# Editing an antibody Fv against a Collinsella helix-turn-helix protein

The target was a DNA-binding helix-turn-helix protein from Collinsella.

Target sequence: MKFSKDEFGANLRAARARADMSQEQLANKAGLSASSIIGYENGSMVPGVDKAYAIAQALGCTPNDLMGWNTDEAA

Starting Fv, with VH and VL each numbered sequentially: VH: EVQLLESGGGLVQPGGSLRLSCAASGFTLGDGFMSWVRQAPGKGLEWVSSIHDNGSYKYYADSVKGRFTISRDNSKNTLYLQMNSLRAEDTAVYYCARWPDLDDDSDSGREVWGQGTTVTVSS VL: QAVLTQPASLSASPGASASLTCTLRSGINVGDYNIYWYQQKPGSPPQYLLRYYSDSDKQQGSGVPSRFSGSKDASANAGILLISGLQSEDEADYYCMITDRYRRVFGGGTKLTVL

This is the structural model for those sequences.
Amino acid sequence: MKFSKDEFGANLRAARARADMSQEQLANKAGLSASSIIGYENGSMVPGVDKAYAIAQALGCTPNDLMGWNTDEAA
Amino acid sequence: EVQLLESGGGLVQPGGSLRLSCAASGFTLGDGFMSWVRQAPGKGLEWVSSIHDNGSYKYYADSVKGRFTISRDNSKNTLYLQMNSLRAEDTAVYYCARWPDLDDDSDSGREVWGQGTTVTVSS
Amino acid sequence: QAVLTQPASLSASPGASASLTCTLRSGINVGDYNIYWYQQKPGSPPQYLLRYYSDSDKQQGSGVPSRFSGSKDASANAGILLISGLQSEDEADYYCMITDRYRRVFGGGTKLTVL
């Protein structure tokens, strides 16, 4: 299975919607710029591991949620 | 104009089943964040279920988990709530709602509620 | 403890202001949440009024008059709906809502009477 920027961006957008956060709200809580969150979500950028960690913590989710690896969990 | 119209309510006996529909017009449901909210007679608002289809995420209140199933058919631009094993406490007006897109300042990103459909569960 | 607590009723005079509170339970902080407000008149569906996160991050519902506004009182751990210039048509039930994780949680509602 090949990494997809678009799939990561979609997973991020879904996790952010579940947390009821705007891109700006997430950026502020994760210590990132809003342009970075926008870039991750539209597939133009990929966060480093340290930024993905901060994003997951800000959302109250796991890095697995951002990767889409939680298919066996109850929604 | 953006509208949501619920239908499928009615009188049903305890243990029975009913399927509610919510037809969207003026916008496309797509992968948007949609919910069912109910209100028992003389009571407040109670969230029932949500669907957000960028990964087939479906959520349910504890009171309906295992009995209700939310779904949508994008070809019909319609949201559904399948209600099984109905109980007297499920008696309520059921509303569908489109939640806002917090990053979309346009009318297409605003919250919208339907007019509601009444479900009565009575023996 | 209920997640959101609203007073059951509030009365105010025409032309005055009403301040409706929505208090979050201990263990969660109002600063972290979008606070959504709804108006419901008898026999009608709820109508979305506004969302408030901060003064720079808020949204007015379509057609909702500017005399409806949101704020937060951090010391009270509460969201606030301010209705200024009260009119008789503002007499209604008012609900607040937050997302607690994936769950949408409503307050019990406040009946506003305009006398």

All structures and binding effects were computed, not measured, and may be mistaken.

## VL N34D, R101K and R104L

In the starting design, the first reference, VL N34 hydrogen-bonded to target D20 and Q25. VL R101 grazed target R18, and VL R104 grazed target D20.

Far weaker binding was computed for this mutant, and its edits were dropped. It could not be placed reliably, but adding a carboxylate near target D20 while removing a positive charge probably caused repulsion.

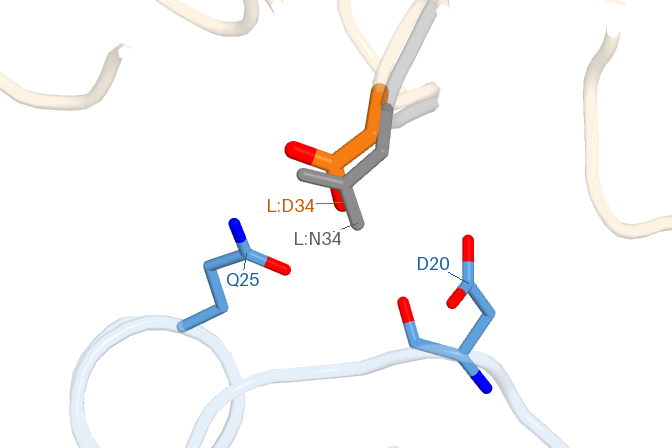
VL N34D overlaid on the reference pose by target D20 and Q25, with the old side chain gray, the new one orange and target residues blue. Throughout, dashed lines are the polar contacts of just the one model drawn; a bond that most other predictions lack is treated as absent in the text.

## VH F33Y, N54E and D103N

VH F33 rested against target A17, while VH N54 had no stable contact. VH D103 formed a salt bridge with target R16 and lay against S22 and Q23.

The predicted outcome was a gain in binding, and this mutant became the reference. VH N103 hydrogen-bonded to target R16 and Q23, suggesting that a neutral amide could serve there. VH Y33 and E54 made no lasting contact, so the contacts did not explain the gain.

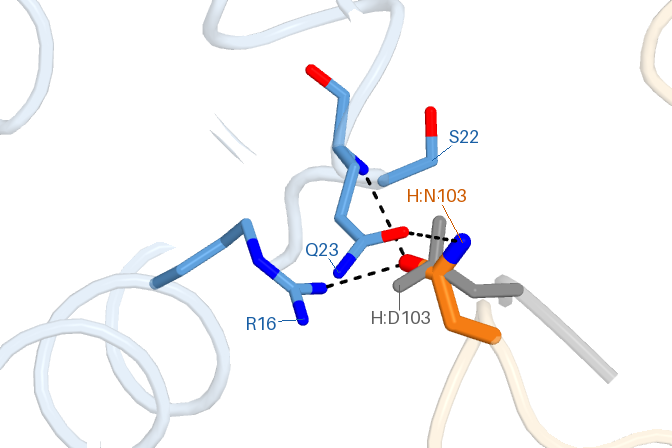
VH D103N with target R16, S22 and Q23.

## VL Y36F, Y53N and Y102W

VL Y36 hydrogen-bonded to target D20, and VL Y53 leaned on target Q25. VL Y102 lay against target R18, A19 and G60 and bonded to the target backbone at L59, G60 and C61.

Modelled affinity after these edits stood far below that of the reference, with no dependable pose. Phenylalanine and tryptophan both lack tyrosine's hydroxyl, so lost hydrogen bonds were a likely cause.

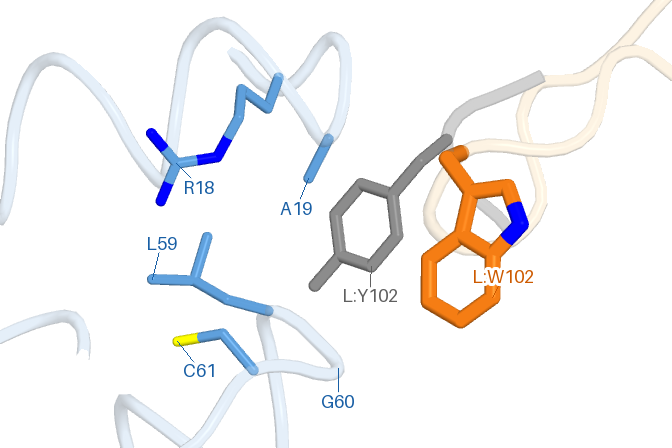
VL Y102W with target R18, A19 and L59 to C61.

## VH L102T with VL N34R and Y53N

VH L102 covered target D20, M21 and S22. VL N34 bonded to the target's D20 backbone and to Q25, which VL Y53 also touched.

Weaker binding was computed for this mutant. VH T102 hydrogen-bonded to target D20, VL R34 formed a salt bridge with it, and VL N53 bonded to target Q25. These polar links apparently did not make up for the leucine's packing and the contacts VH H52 lost with target A14 and R18.

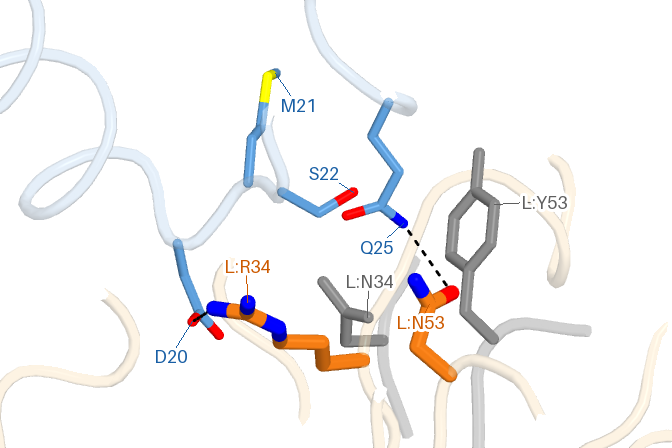
VL N34R and Y53N with target D20, M21, S22 and Q25.

## VH G55N with VL T99R and Y102L

VH G55 had no stable contact, VL T99 touched target D20, and VL Y102 held the target backbone from L59 to C61.

The outcome was a predicted loss of binding. The pose moved, with VL R99 pairing with target D20 and bonding to the backbone of target A17 and R18. VH N55 stayed free, and VL L102 touched only target R18. A leucine side chain cannot hydrogen-bond, which may have released that end of the interface.

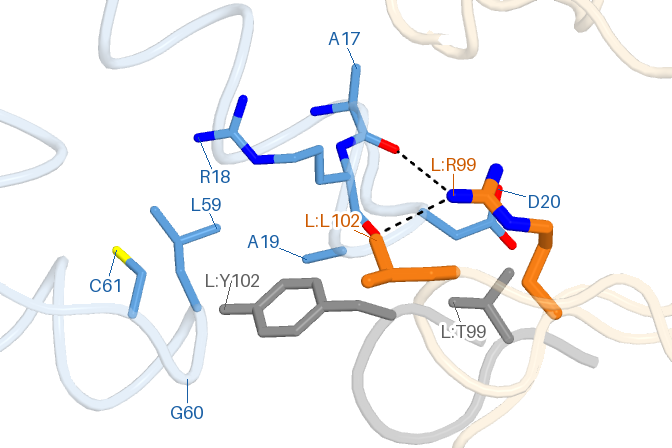
VL Y102L and T99R with target A17 to D20 and L59 to C61.

## VH D53N and Y57E with VL Y102D

Each replaced residue met target R18: VH D53 by a salt bridge, VH Y57 by packing and hydrogen bonding, and VL Y102 by packing. VH Y57 also bonded to target D65 and N70.

Predicted affinity fell far below that of the reference, and no reliable pose emerged. The edits plausibly stripped aromatic cover from target R18 and brought a glutamate too near target D65.

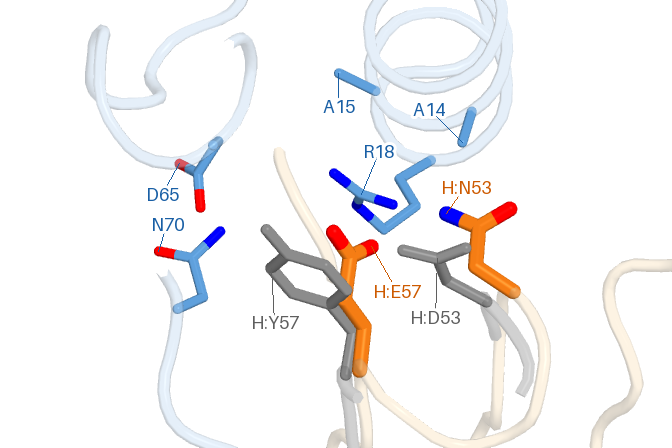
VH Y57E and D53N overlaid on the reference pose by target A14, R18, D65 and N70.

## VH H52D, D53L and N103D

VH H52 touched target A14 and hydrogen-bonded to target R18, the salt-bridge partner of VH D53. VH N103 bonded to target R16 and Q23.

Tighter binding was computed for this mutant, which became the reference. VH D52 took over the salt bridge to target R18, VH L53 settled against target R13 and A14, and VH D103 regained its bridge to target R16. VH Y57 lost its hydrogen bond to target R18. Moving the acid along by a position probably preserved charge pairing while making room for nonpolar packing, though no edit was tested alone.

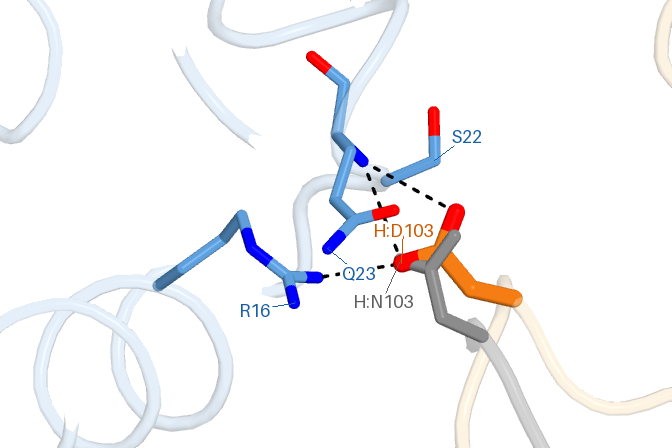
VH N103D with target R16, S22 and Q23.

## VH Y33G and L53S with VL N34S

In the new reference, VH Y33 lay against target R18 and VH L53 against target R13 and A14. VL N34 still bonded to target D20 and Q25.

The predicted outcome was a large loss of binding, without a trustworthy pose. Every replacement was smaller, so the mutant probably lost both packing surface and hydrogen-bonding reach.

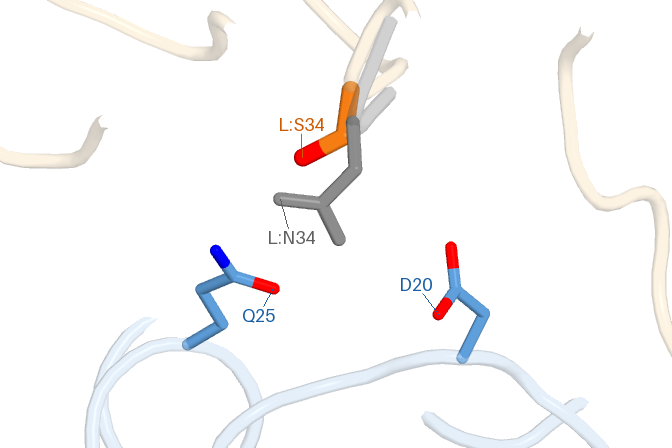
VL N34S overlaid on the reference pose by target D20 and Q25.

## VH K58Y and D103Q with VL Y53Q

VH K58 touched target D72, VH D103 paired with target R16, and VL Y53 rested on target Q25.

Expected affinity after these edits stood below that of the reference. VH Y58 only brushed target A74, and VL Q53 bonded to target Q25, which VL D57 released. VH Q103 held target Q23 but not R16. Losing that arginine, which both aspartate and asparagine had engaged, may have contributed.

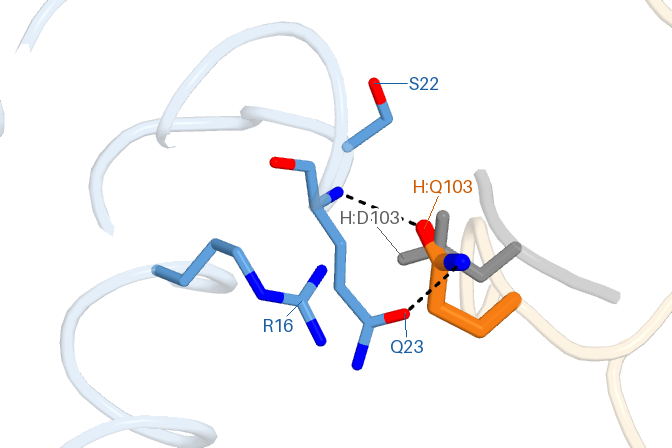
VH D103Q with target R16, S22 and Q23.

## VH G55V and R110Q with VL Y33K

None of the replaced residues had a persistent contact with the target.

Essentially unaltered binding was computed, and the reference was kept. In a shifted pose, VH V55 met target A14 and VH E54 paired with target R13, while VH D52 and Y57 lost contacts with target R18. The gains seemed to offset the losses.

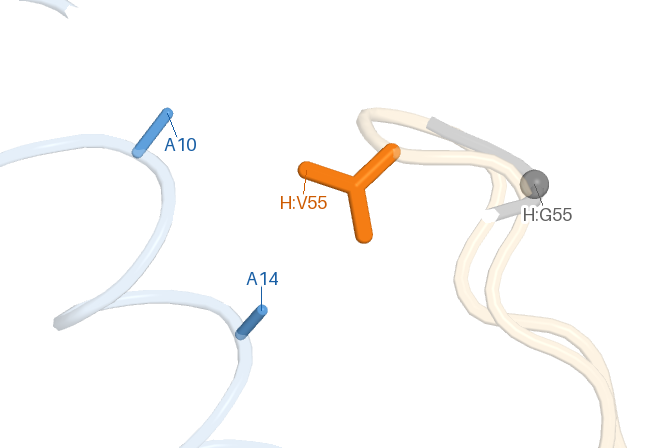
VH G55V by target A10 and A14, with the reference overlaid on the mutant's pose.

## VH Y57R and D103H with VL Y36D

VH Y57 lay against target R18, D65 and D72, VH D103 paired with target R16, and VL Y36 bonded to target D20.

The modelled outcome was a large loss of binding. VH R57 formed a salt bridge with target D65 but sat near target R18, and VL D36 sat near target D20. VH H103 kept a hydrogen bond to target R16. Repulsion between like charges probably outweighed the new pairing.

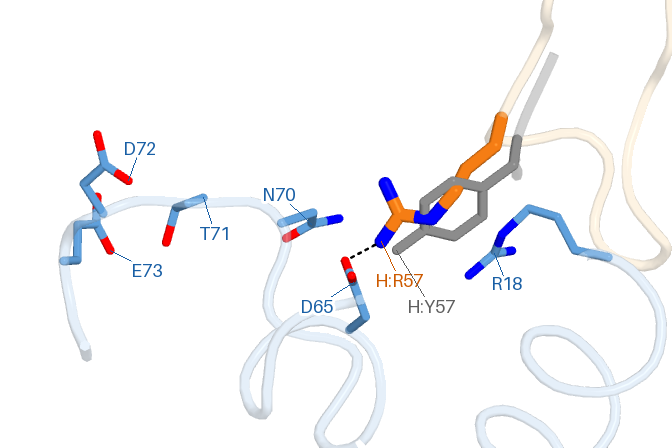
VH Y57R with target R18, D65 and N70 to E73.

## VH L53W with VL Y53N and T99N

VH L53 touched target R13 and A14, VL Y53 target Q25, and VL T99 target D20.

Predicted affinity ended far below that of the reference. VH W53 extended its packing to target A17, VL N99 bonded to the target R18 backbone, and VL N53 bonded to target Q25. VL D57 lost its bond to target Q25 and approached the like-charged E24. That may have hurt, but the contacts did not readily explain so large a drop.

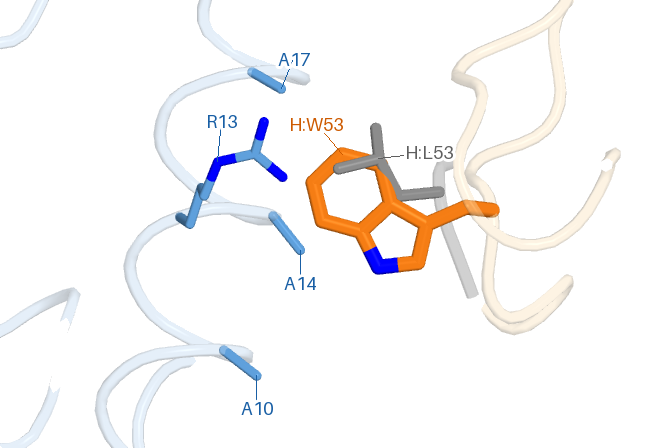
VH L53W with target A10, R13, A14 and A17.

## VH G55D with VL T99Q and R103N

VH G55 had no lasting contact, VL T99 touched target D20, and VL R103 formed a salt bridge with target E73.

Much weaker binding was computed for this mutant. VH D55 paired with target R18 and VL Q99 bonded to the target backbone at A17 and R18, but VL N103 found no partner. Losing the bridge to target E73, along with the hold of VH Y57 on target D65, possibly cost more than was gained.

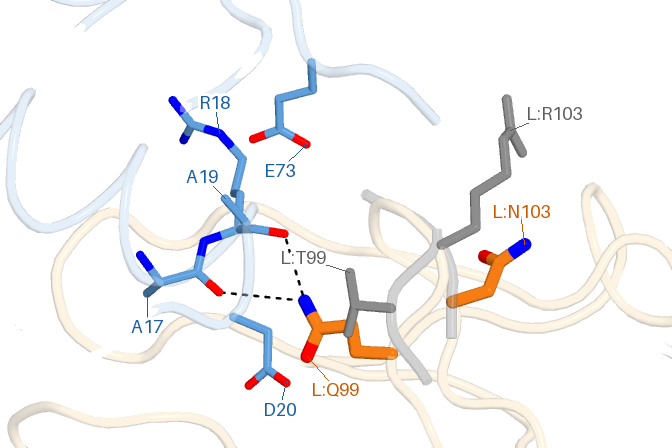
VL T99Q and R103N with target A17 to D20 and E73.

## VH S56R and Y59N with VL D57E

VH S56 shared a backbone hydrogen bond with target D72, VH Y59 lay against target R18 and E73, and VL D57 bonded to target Q25.

The predicted outcome was no real change in binding, and the reference stayed. VH N59 lost contact, while VH R56 bonded to target N11 and VL E57 to target S22 and Q25, near the like-charged E24. The new bonds may have balanced the lost packing.

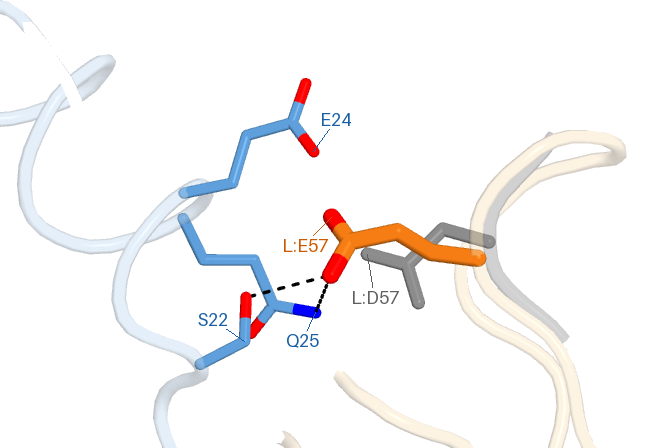
VL D57E with target S22, E24 and Q25.

## VH Y33W and Y57L with VL N34R

VH Y33 and Y57 both lay against target R18, and the latter also bonded to target D65. VL N34 held target D20 and Q25.

Computed affinity stood far below that of the reference. The pose changed: VH W33 spread over target A14, A17 and R18, and VL R34 paired with target D20, but VH L57 made only glancing contact. VH D52 lost its salt bridge, suggesting that the arrangement around target R18 had been disrupted.

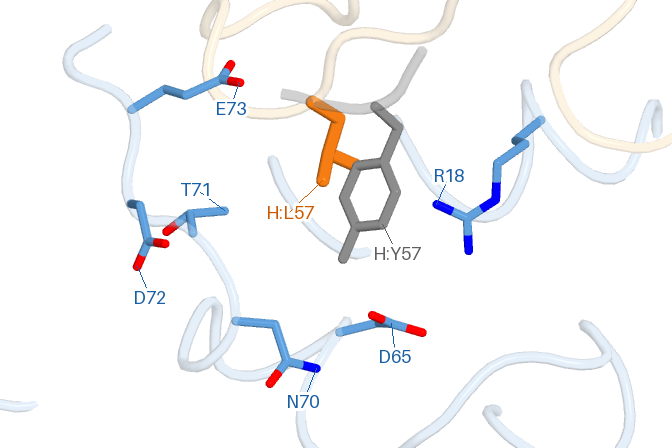
VH Y57L with target R18, D65 and N70 to E73.

## VH D52N with VL N34G and R103K

VH D52 paired with target R18 and VL R103 with target E73, while VL N34 bonded to target D20 and Q25.

Far weaker binding was computed for these edits. In a displaced pose, VH N52 only grazed target R18, VL G34 hardly reached target Q25, and VL K103 had no stable partner despite its charge. Losing polar anchors on both chains was the likely reason.

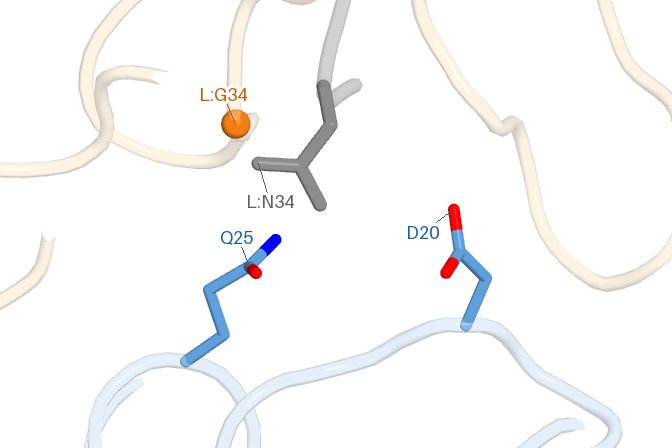
VL N34G with target D20 and Q25.

## VH K58R, Y59H and L102R

VH K58 touched target D72, VH Y59 target R18 and E73, and VH L102 target D20 to S22.

The expected outcome was a large loss of binding. VH R58 skimmed the target's C-terminus, and VH H59 kept only target E73. VH R102 paired with target D20 and bonded to Q25. Its long side chain may have displaced VH D103, which lost contacts with target S22 and Q23 and paired with target R13, near the like-charged E41.

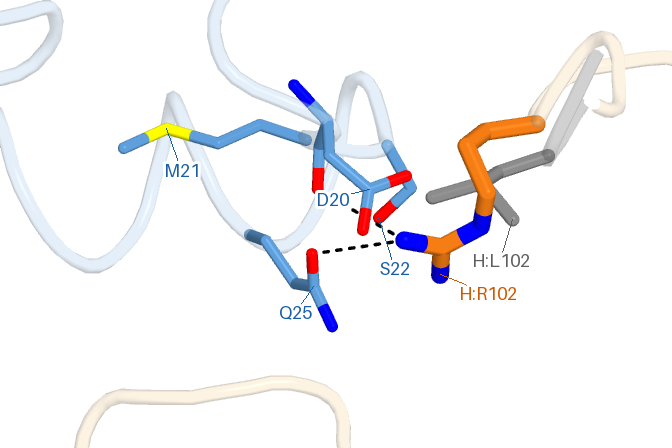
VH L102R with target D20, M21, S22 and Q25.

## VH F33Y, H52D, D53L and N54E combined

The best design was the reference established by VH H52D, D53L and N103D. It retained VH F33Y and N54E, with VH 103 back at aspartate and VL unchanged. It was predicted to bind far better than the start, with a confidently modelled interface.

Final Fv: VH: EVQLLESGGGLVQPGGSLRLSCAASGFTLGDGYMSWVRQAPGKGLEWVSSIDLEGSYKYYADSVKGRFTISRDNSKNTLYLQMNSLRAEDTAVYYCARWPDLDDDSDSGREVWGQGTTVTVSS VL: QAVLTQPASLSASPGASASLTCTLRSGINVGDYNIYWYQQKPGSPPQYLLRYYSDSDKQQGSGVPSRFSGSKDASANAGILLISGLQSEDEADYYCMITDRYRRVFGGGTKLTVL

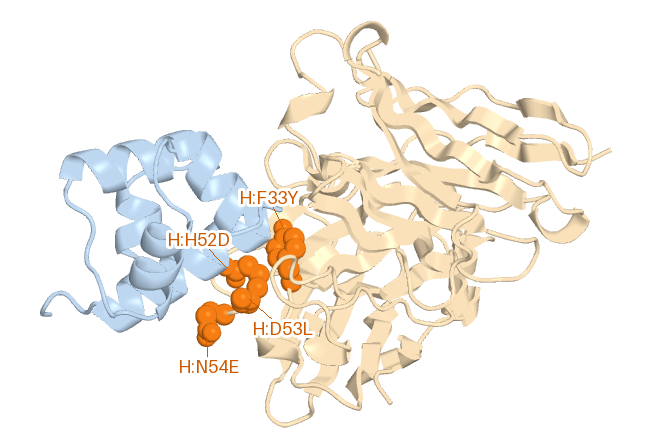
The final complex, with the target pale blue, the binder pale orange and side chains differing from the start as orange spheres.

## What the predictions favored

Because edits came in groups, preferences at single positions remained inferences. Around target R18, the predictions favored an acid at VH 52 among tyrosines at VH 33, VH 57 and VL 102, with leucine at VH 53 covering target R13 and A14. VH Y57 and VL Y102 combined packing with hydrogen bonds, and every mutant replacing either fared worse.

Around target D20 to Q25, they favored neutral hydrogen-bonding side chains at VL N34 and Y36, a compact VL T99, and packing from VH L102 and VL Y53. Aspartate or asparagine at VH 103 suited target R16 and Q23, and arginine at VL 103 suited target E73.

They disfavored like charges beside target R18 or D20, shrinking several contact residues together, and arginine at VL 34, VL 99 or VH 102. Each of those arginines formed a salt bridge with target D20, yet always in a mutant with weaker predicted binding and other contacts lost.